Researcher: The target is a DUF982 domain-containing protein. Its site is a mostly helical surface with adjoining loops, and the binder is a nanobody.

Target sequence: MPNTAAKLEPVVSTLAFFPLASRRDMVRGAAVTLDRLQGNDATIYWRATCRQLGAELLDLGCPEDVMRGEIMNFQDAVQMELMWLHRNEEARG

Starting nanobody: EVQLVESGGGVVQPGGSLRLSCAASGFTLSTYNLYWYRQAAGIERELIASITSSGYTRYVDSVKGRFTISRDNSENTMYLQMNSLRAEDTGLYYCAKNEFPAGGSLRWIKNPELVWGQGTLVTVSS

A model of the two together, with the target as the first chain:
Amino acid sequence: MPNTAAKLEPVVSTLAFFPLASRRDMVRGAAVTLDRLQGNDATIYWRATCRQLGAELLDLGCPEDVMRGEIMNFQDAVQMELMWLHRNEEARG
Amino acid sequence: EVQLVESGGGVVQPGGSLRLSCAASGFTLSTYNLYWYRQAAGIERELIASITSSGYTRYVDSVKGRFTISRDNSENTMYLQMNSLRAEDTGLYYCAKNEFPAGGSLRWIKNPELVWGQGTLVTVSS
């Protein structure tokens, strides 16, 4: 007897992954945390955060290439937030 | 040689508009996070606008709704469209980039070094 167990379509489409970089709560939270942490602790936090977010996007049905783009954009946004946290310090090249 | 060259500054009346350009050479602008700073006389440079390599923008409150940062990858040039200009916008405007490219990098730096242009002067006077 064939089993026709319906595989549920992902409840969430790629539209539910509106840009991570636009989630200011997440971007600022990561930036403030990175700003507070030092050395290897910051590296561990950053790698774990990016891996966790990528995994969550995949679990929600985001295609892998779209997920990678979202993570890259999030990383850029967090670096940008760090710039804004320190904007009154002189940066010279 | 890596260079950023600003242009488009000038004298404009209050309420007027200017478009600043930041032409990049020696590197591909689109892979970097980019910034506009301004410096009024006697004051340290102020970050006023930024754009990530992916296109997300941020502005200081005093210019929101009046200034728009953008880039044209085909011309390797960043822009700052300045509308509704005010006397307090007078100053020397600089474009800048991070030393290293954005995107996919695990290299994040609390106080990153920036590469600067030489500046273009904007004077808003009645």

How should I read the comparisons?

Modeller: The structures and every shift in binding are computed, with nothing measured. Each candidate is built on, and compared with, the best design so far. Numbering is sequential, without an antibody scheme. Mutated residues are always the binder's, and the partners they touch are the target's.

Researcher: Ala102 in CDR3 only grazes the target's Asp76. If Ala102Ser were made, would binding suffer?

Modeller: No, it is predicted to hold steady. Serine rests against Asp76 and hydrogen-bonds to it, perhaps merely replacing a bond to water. The starting design stays.

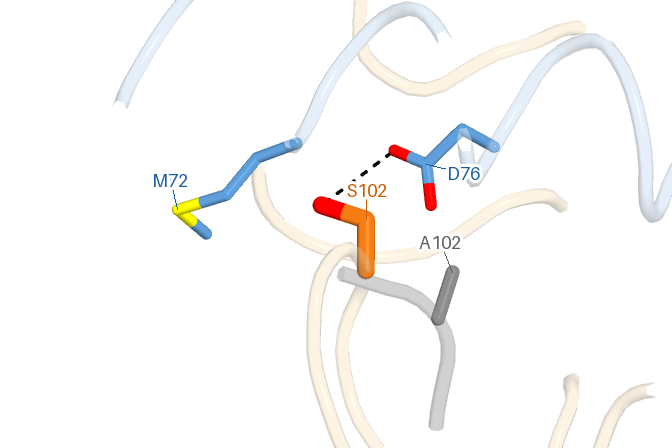
Ala102Ser beside Met72 and Asp76, with the old side chain gray, the new one orange and target residues blue. The close-ups each come from a single predicted structure, whose polar contacts are dashed; the text counts only contacts that most of the models share.

Researcher: Ser50 in CDR2 lies against Met80 and Trp84, hydrogen-bonding to the latter. Could Ser50Lys give a tighter hold?

Modeller: No, a far looser hold is predicted, and the binder has no reliable placement. Burying a charge against these hydrophobic residues is probably costly.

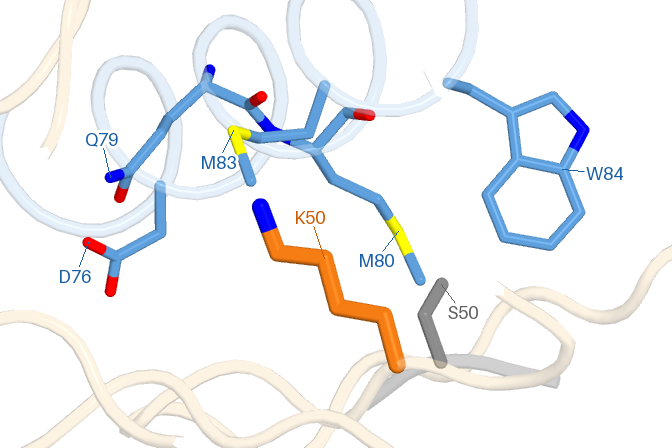
Ser50Lys with target residues including Met80, Met83 and Trp84.

Researcher: Ile51 brushes Met80, Asn98 brushes Met83, and Lys110 leans on Asp35 and bonds to its backbone. Is Ile51Leu/Asn98Asp/Lys110Arg a gain-of-affinity combination?

Modeller: No, computed affinity is about unchanged. Leu51 stays marginal, Asp98 has no lasting partner, and Arg110 forms a salt bridge with Asp35 and touches His86. That may just trade one polar contact for another.

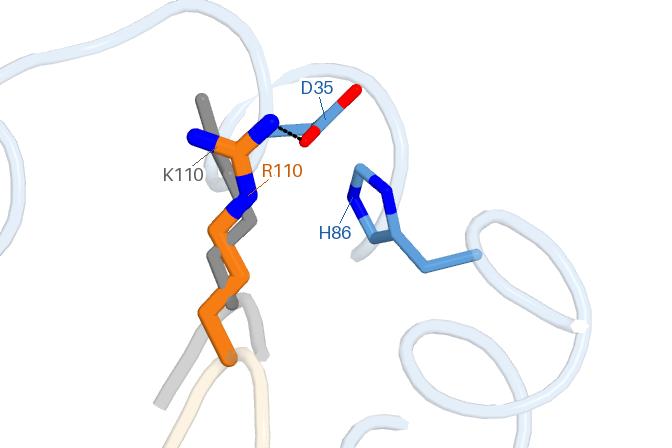
Lys110Arg with the target's Asp35 and His86.

Researcher: In CDR2, Ser50 bonds to Trp84 and Tyr56 has no stable contact. Arg58 pairs with Glu81 and lies on Trp84, though near the target's like-charged Arg24. Rate Ser50Arg/Tyr56Pro/Arg58Tyr as positive, negative or null for affinity.

Modeller: Negative, the prediction says, with no dependable pose. A charge beside Met80, a lost salt bridge or a proline-strained loop could each contribute.

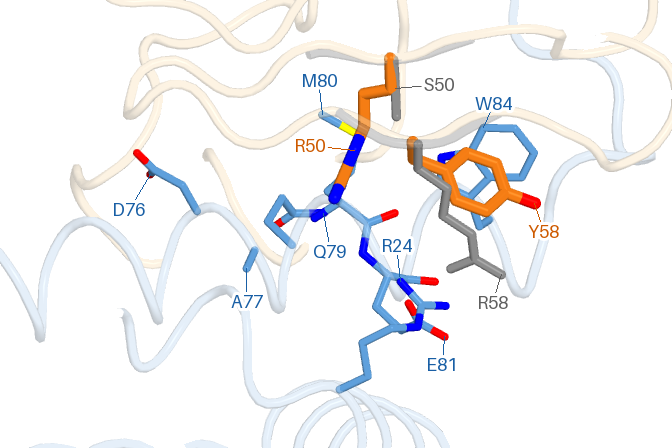
Ser50Arg/Arg58Tyr laid onto the earlier pose, near the target's Arg24, Met80, Glu81 and Trp84.

Researcher: Tyr35 in CDR1 covers Met80 and Met83, Ser50 meets Met80 and Trp84, and Lys110 holds Asp35. Would binding suffer with Tyr35Leu/Ser50Trp/Lys110Asn?

Modeller: No, modelled binding stays similar. Leu35 and Trp50 both touch Met80, while Asn110 skims Gly39 and Ala42. The binder's Ile109 loses its backbone bond to Gln79. Position 50 can apparently accept bulk here, possibly because the smaller Leu35 makes room.

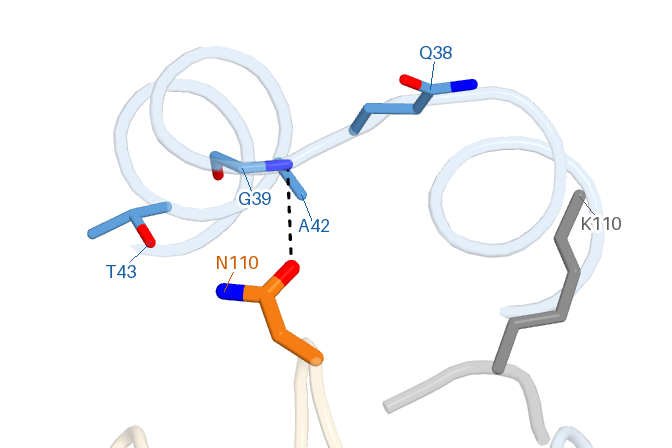
Lys110Asn near the target's Gly39 and Ala42, with the old binder laid onto the new pose.

Researcher: Ser53 in CDR2 hydrogen-bonds to Asp76. Could Ser53Asn tighten the hold?

Modeller: No, the expected hold is much the same. Asparagine hardly reaches Asp76, but the binder's Ser105 gains a backbone bond to Gln75, which may compensate.

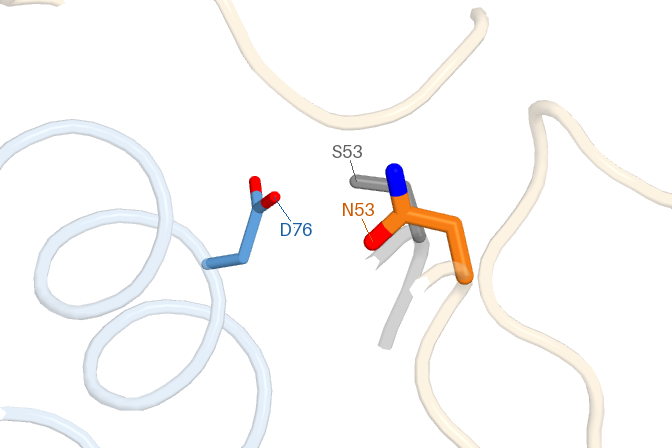
Ser53Asn with the target's Asp76.

Researcher: Tyr35 sits on Met80 and Met83. Is Tyr35Trp a gain-of-affinity mutation?

Modeller: No, predicted affinity barely moves. Tryptophan covers both methionines too, suggesting that either ring serves. The pose shifts, and the binder's Leu106 replaces its Trp108 against the target's Leu34 and Ala42.

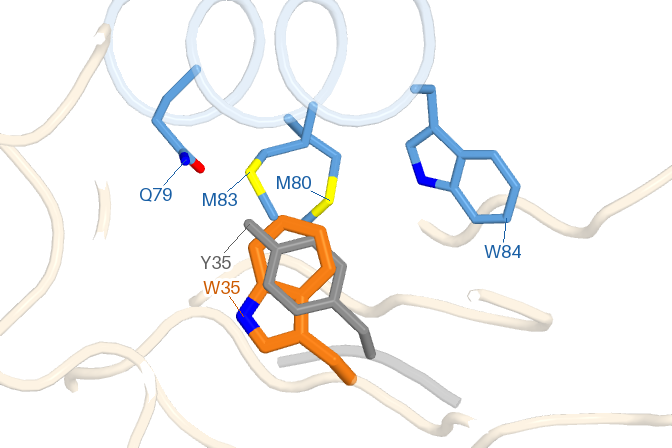
Tyr35Trp with the target's Gln79, Met80, Met83 and Trp84.

Researcher: Ser50 contacts Met80 and Trp84, while in CDR3 Ser105 grazes Gln75 and Arg107 has no steady partner. How would you rate Ser50Arg/Ser105Glu/Arg107Lys for affinity?

Modeller: Strongly negative, by prediction, and the pose is uncertain. A positive charge at position 50 is again the suspect, although the other mutations cannot be cleared.

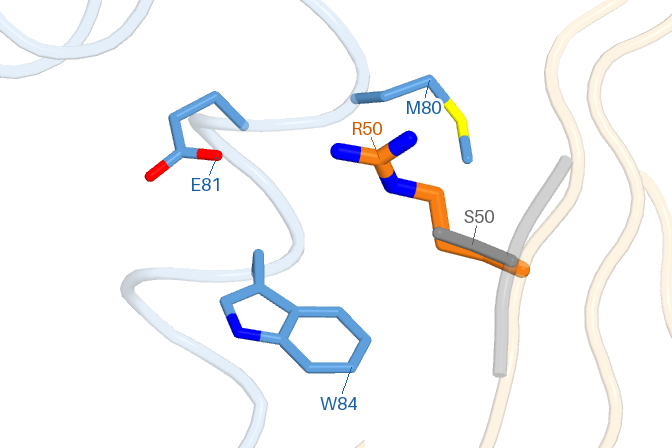
Ser50Arg with the target's Met80, Glu81 and Trp84.

Researcher: Ser50 bonds to Trp84, whereas Ala102 and Asn111 scarcely reach Asp76 and His86, respectively. If Ser50Val/Ala102His/Asn111Tyr were made, would binding suffer?

Modeller: No, predicted binding actually improves, making this the best design so far. Val50 keeps Met80 and Trp84 without the hydrogen bond, and Tyr111 finds no stable partner. His102 lies against Met72 and Asp76 and hydrogen-bonds to the aspartate. The pose shifts, with the binder's Asn33 bonding to Gln79 and the Asp76 backbone, and its Trp108 leaving Leu34. Histidine's polar ring plausibly helps, but this candidate cannot apportion credit.

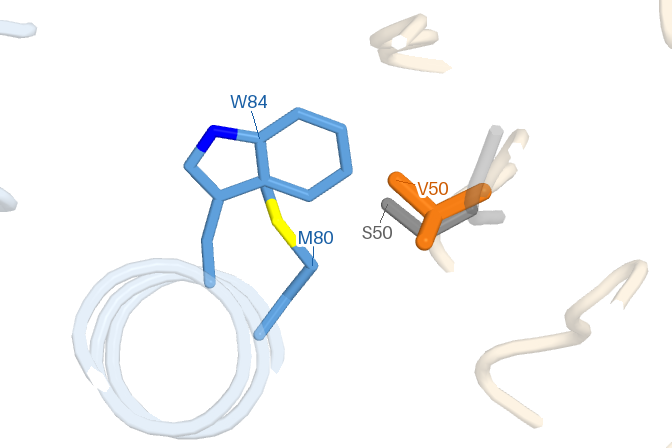
Ser50Val with the target's Met80 and Trp84.

Researcher: In that design, Trp108 in CDR3 makes just a backbone hydrogen bond to Gln79. Could Trp108Pro give a tighter hold?

Modeller: Yes, a far tighter hold is predicted, and the mutation is carried forward. Proline nestles among Leu34, Trp46, Gln75, Val78 and Gln79. The binder's Arg107 now meets Ala42 and bonds to Thr43, while its Leu106 leaves Leu34 and Ala42. The compact ring probably fits this largely hydrophobic hollow and stiffens the loop in a useful shape.

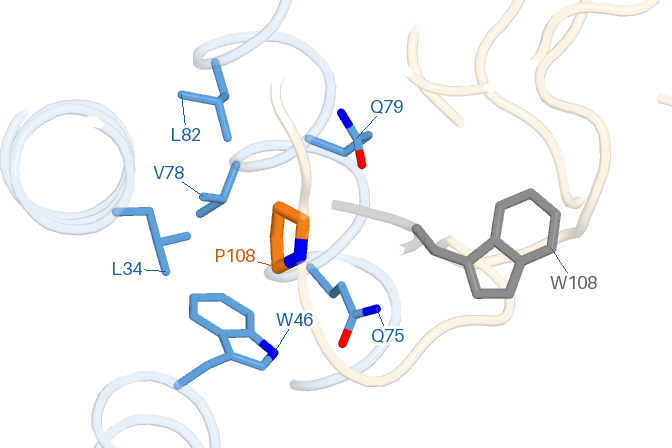
Trp108Pro near the target's Leu34, Trp46, Val78 and Gln79, with the old binder laid onto the new pose.

Researcher: Val50 touches Met80 and Trp84, and Gly103 skims Gln75 and Asp76. Arg107 lies along Ala42, Thr43 and Trp46. Does Val50Leu/Gly103Ala/Arg107Tyr gain affinity?

Modeller: No, it sharply reduces computed affinity, leaving no trustworthy pose to explain why. Losing arginine's bond to Thr43 or glycine's backbone freedom might unsettle CDR3.

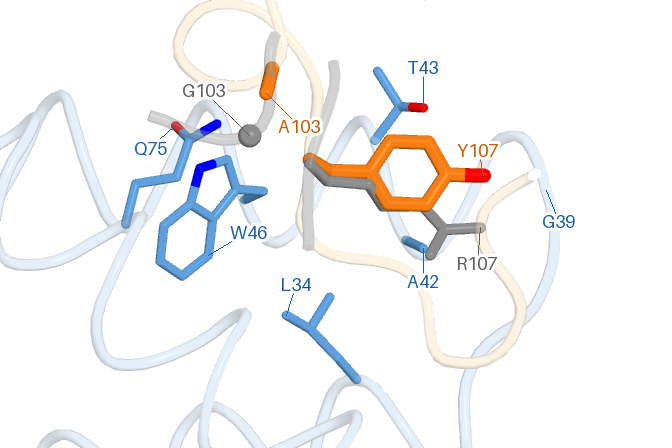
Gly103Ala/Arg107Tyr near the target's Ala42, Thr43, Trp46 and Gln75.

Researcher: Ser53 now bonds to Asn73 and Asp76, Arg107 bonds to Thr43, and Pro108 fills the hollow. Is Ser53Tyr/Arg107Tyr/Pro108Tyr positive, negative or null?

Modeller: Very negative for predicted affinity, with no settled placement. The bulky tyrosines may crowd the interface while removing those bonds and proline's constraint.

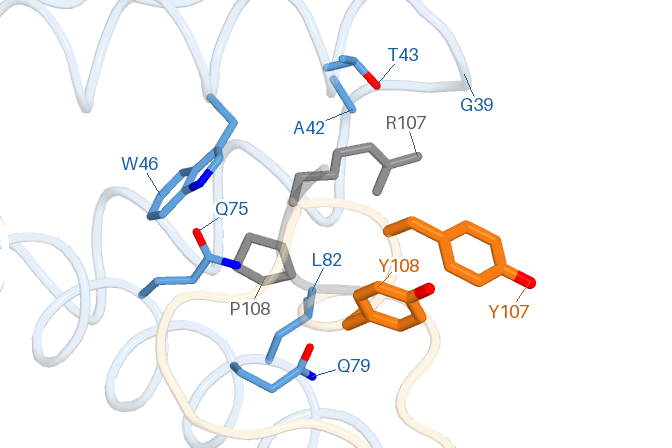
Arg107Tyr/Pro108Tyr laid onto the earlier pose, near the target's Thr43, Trp46 and Gln79.

Researcher: His102 rests on Met72 and Asp76, bonding to Asp76 through its side chain and to Gln75 and Asp76 through its backbone. Would binding suffer with His102Ser?

Modeller: Yes, it is expected to suffer. Serine keeps a hydrogen bond to Asp76 but loses the packing, and the binder's Ser53 lets go of Asn73. Since serine also does no better than alanine in the starting design, histidine's ring probably supplies something a hydrogen bond alone cannot.

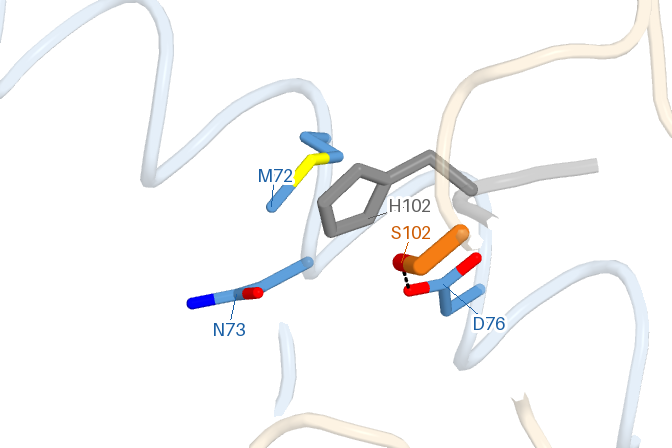
His102Ser with the target's Met72, Asn73 and Asp76.

Researcher: Arg107 and Pro108 both contact Trp46 and its surroundings, and Tyr111 now bonds to Glu89. Could Arg107Pro/Pro108Glu/Tyr111Asn strengthen the hold?

Modeller: No, the modelled hold is looser. The pose shifts, and neither Pro107 nor Glu108 keeps a lasting contact, though Asn111 meets Arg92. Glutamate likely suits the hollow poorly, and a proline one position earlier seems no substitute.

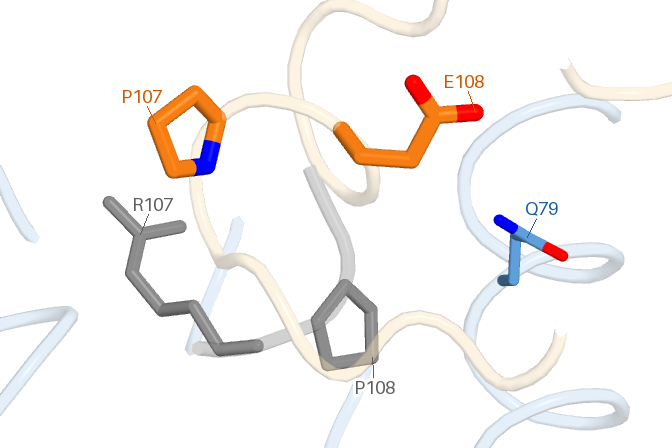
Arg107Pro/Pro108Glu near the target's Gln79, with the old binder laid onto the new pose.

Researcher: Val50 sits on Met80 and Trp84, Ile109 bonds to Gln79 through its backbone, and Tyr111 bonds to Glu89. Is Val50Ser/Ile109Leu/Tyr111Asn a gain-of-affinity combination?

Modeller: Yes, predicted affinity improves, and this becomes the best design so far. Ser50 restores the hydrogen bond to Trp84, Leu109 keeps the backbone bond, and Asn111 rests on Arg92. The binder's Asn33 and Tyr35 return to Met80, and its Tyr37 reaches Ala91. The restored bond may help, but no mutation is isolated here.

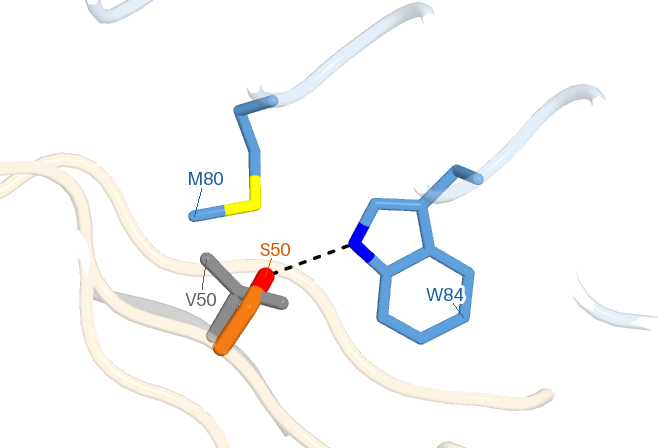
Val50Ser with the target's Met80 and Trp84.

Researcher: Ser50 again bonds to Trp84, Arg107 spans Ala42, Thr43 and Trp46, and Pro108 occupies the hollow. Rate Ser50Phe/Arg107Tyr/Pro108Val for affinity.

Modeller: Strongly negative in the prediction. Phe50 touches only Met80, Tyr107 has no stable partner, and Val108 just brushes Gln79. Weakening two patches together probably explains the drop, and hydrophobicity alone seems insufficient.

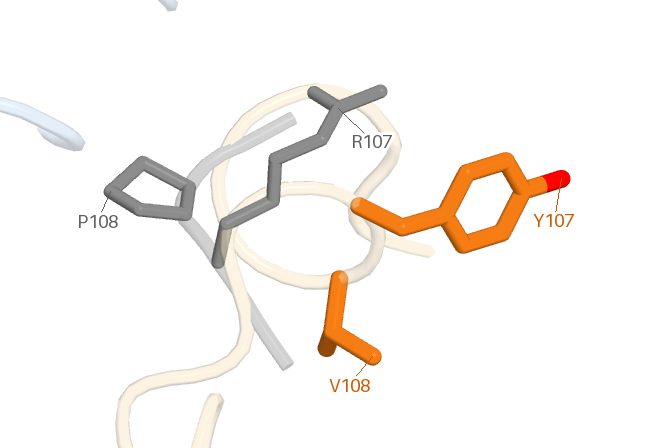
Arg107Tyr/Pro108Val, with the old binder laid onto the new pose.

Researcher: Asn33 in CDR1 touches Asp76 and Met80 and bonds to the Asp76 backbone. Pro108 sits in the hollow, and Leu109 bonds to Gln79. If Asn33Leu/Pro108Glu/Leu109Ile were made, would binding suffer?

Modeller: Yes, computed binding weakens. Leu33 touches Asp76, Gln79 and Met80 without the hydrogen bond, and Glu108 offers only a backbone bond to Gln79. Ile109 and the binder's Leu106 move onto Trp46, but apparently cannot make up for the lost proline fit and asparagine bond.

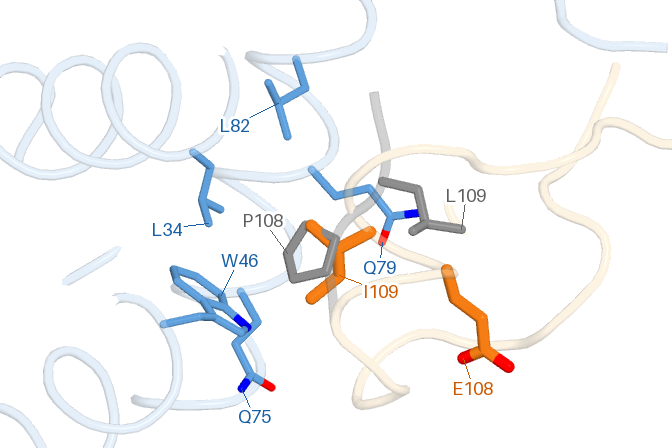
Pro108Glu/Leu109Ile near the target's Leu34, Trp46 and Gln79, with the old binder laid onto the new pose.

Researcher: Ser54 in CDR2 rests against Asn73. Could Ser54Tyr give a tighter hold?

Modeller: No, the predicted hold stays similar, so serine remains. Tyrosine spreads over Ala21, Asn73, Asp76 and Ala77, but the binder's Tyr56 leaves Ala21 and Ser22, and its Ser105 loses a backbone bond to Gln75. The gains and losses may cancel.

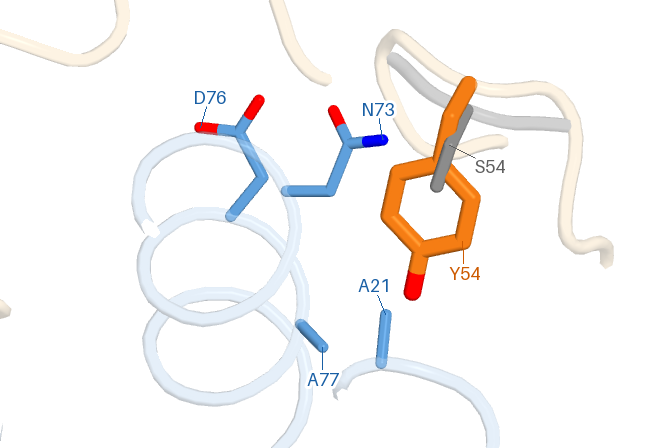
Ser54Tyr with the target's Ala21, Asn73, Asp76 and Ala77.

Researcher: Which design ranks best overall?

Modeller: The one carrying Ala102His/Trp108Pro/Ile109Leu, with positions 50 and 111 back at their starting residues. It is predicted to bind far better than the start, and its interface is modelled with confidence.

Its sequence: EVQLVESGGGVVQPGGSLRLSCAASGFTLSTYNLYWYRQAAGIERELIASITSSGYTRYVDSVKGRFTISRDNSENTMYLQMNSLRAEDTGLYYCAKNEFPHGGSLRPLKNPELVWGQGTLVTVSS

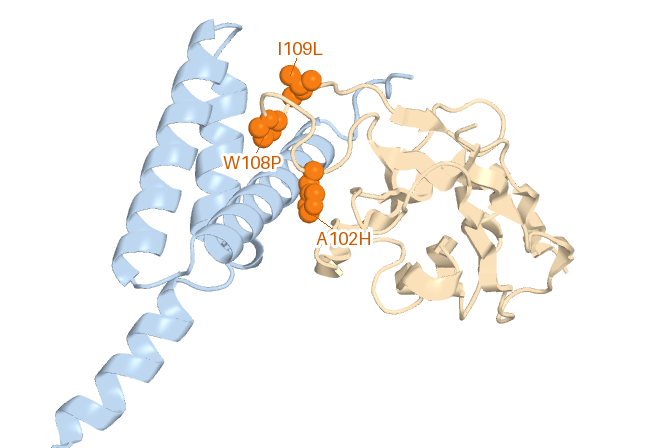
The whole complex, with the target pale blue, the binder pale orange and the side chains of Ala102His/Trp108Pro/Ile109Leu as orange spheres.

Researcher: What does this target want from a binder?

Modeller: In CDR3, the predictions favor a compact, rigid proline at 108 against the target's Leu34, Trp46 and Val78, and a histidine at 102 that both covers Met72 and bonds to Asp76. Single mutations support both choices. Arginine at 107 appears useful against Ala42, Thr43 and Trp46, although its replacements always come with other mutations. Position 109 bonds to Gln79 through its backbone, and leucine's own advantage is unproven.

Around the target's Met80, Met83 and Trp84, the favored design has a small, neutral, hydrogen-bonding serine at 50, supported by Asn33, an aromatic residue at 35, and Arg58, which also pairs with the target's Glu81. The binder's Glu113, Leu114 and Trp116 engage the target's tail around Arg92.

The predictions argue against a positive charge at 50, shrinking 102 to serine, or replacing Arg107 and Pro108 together. Extra contacts at 54 or 110 appear to bring little when they merely displace existing ones.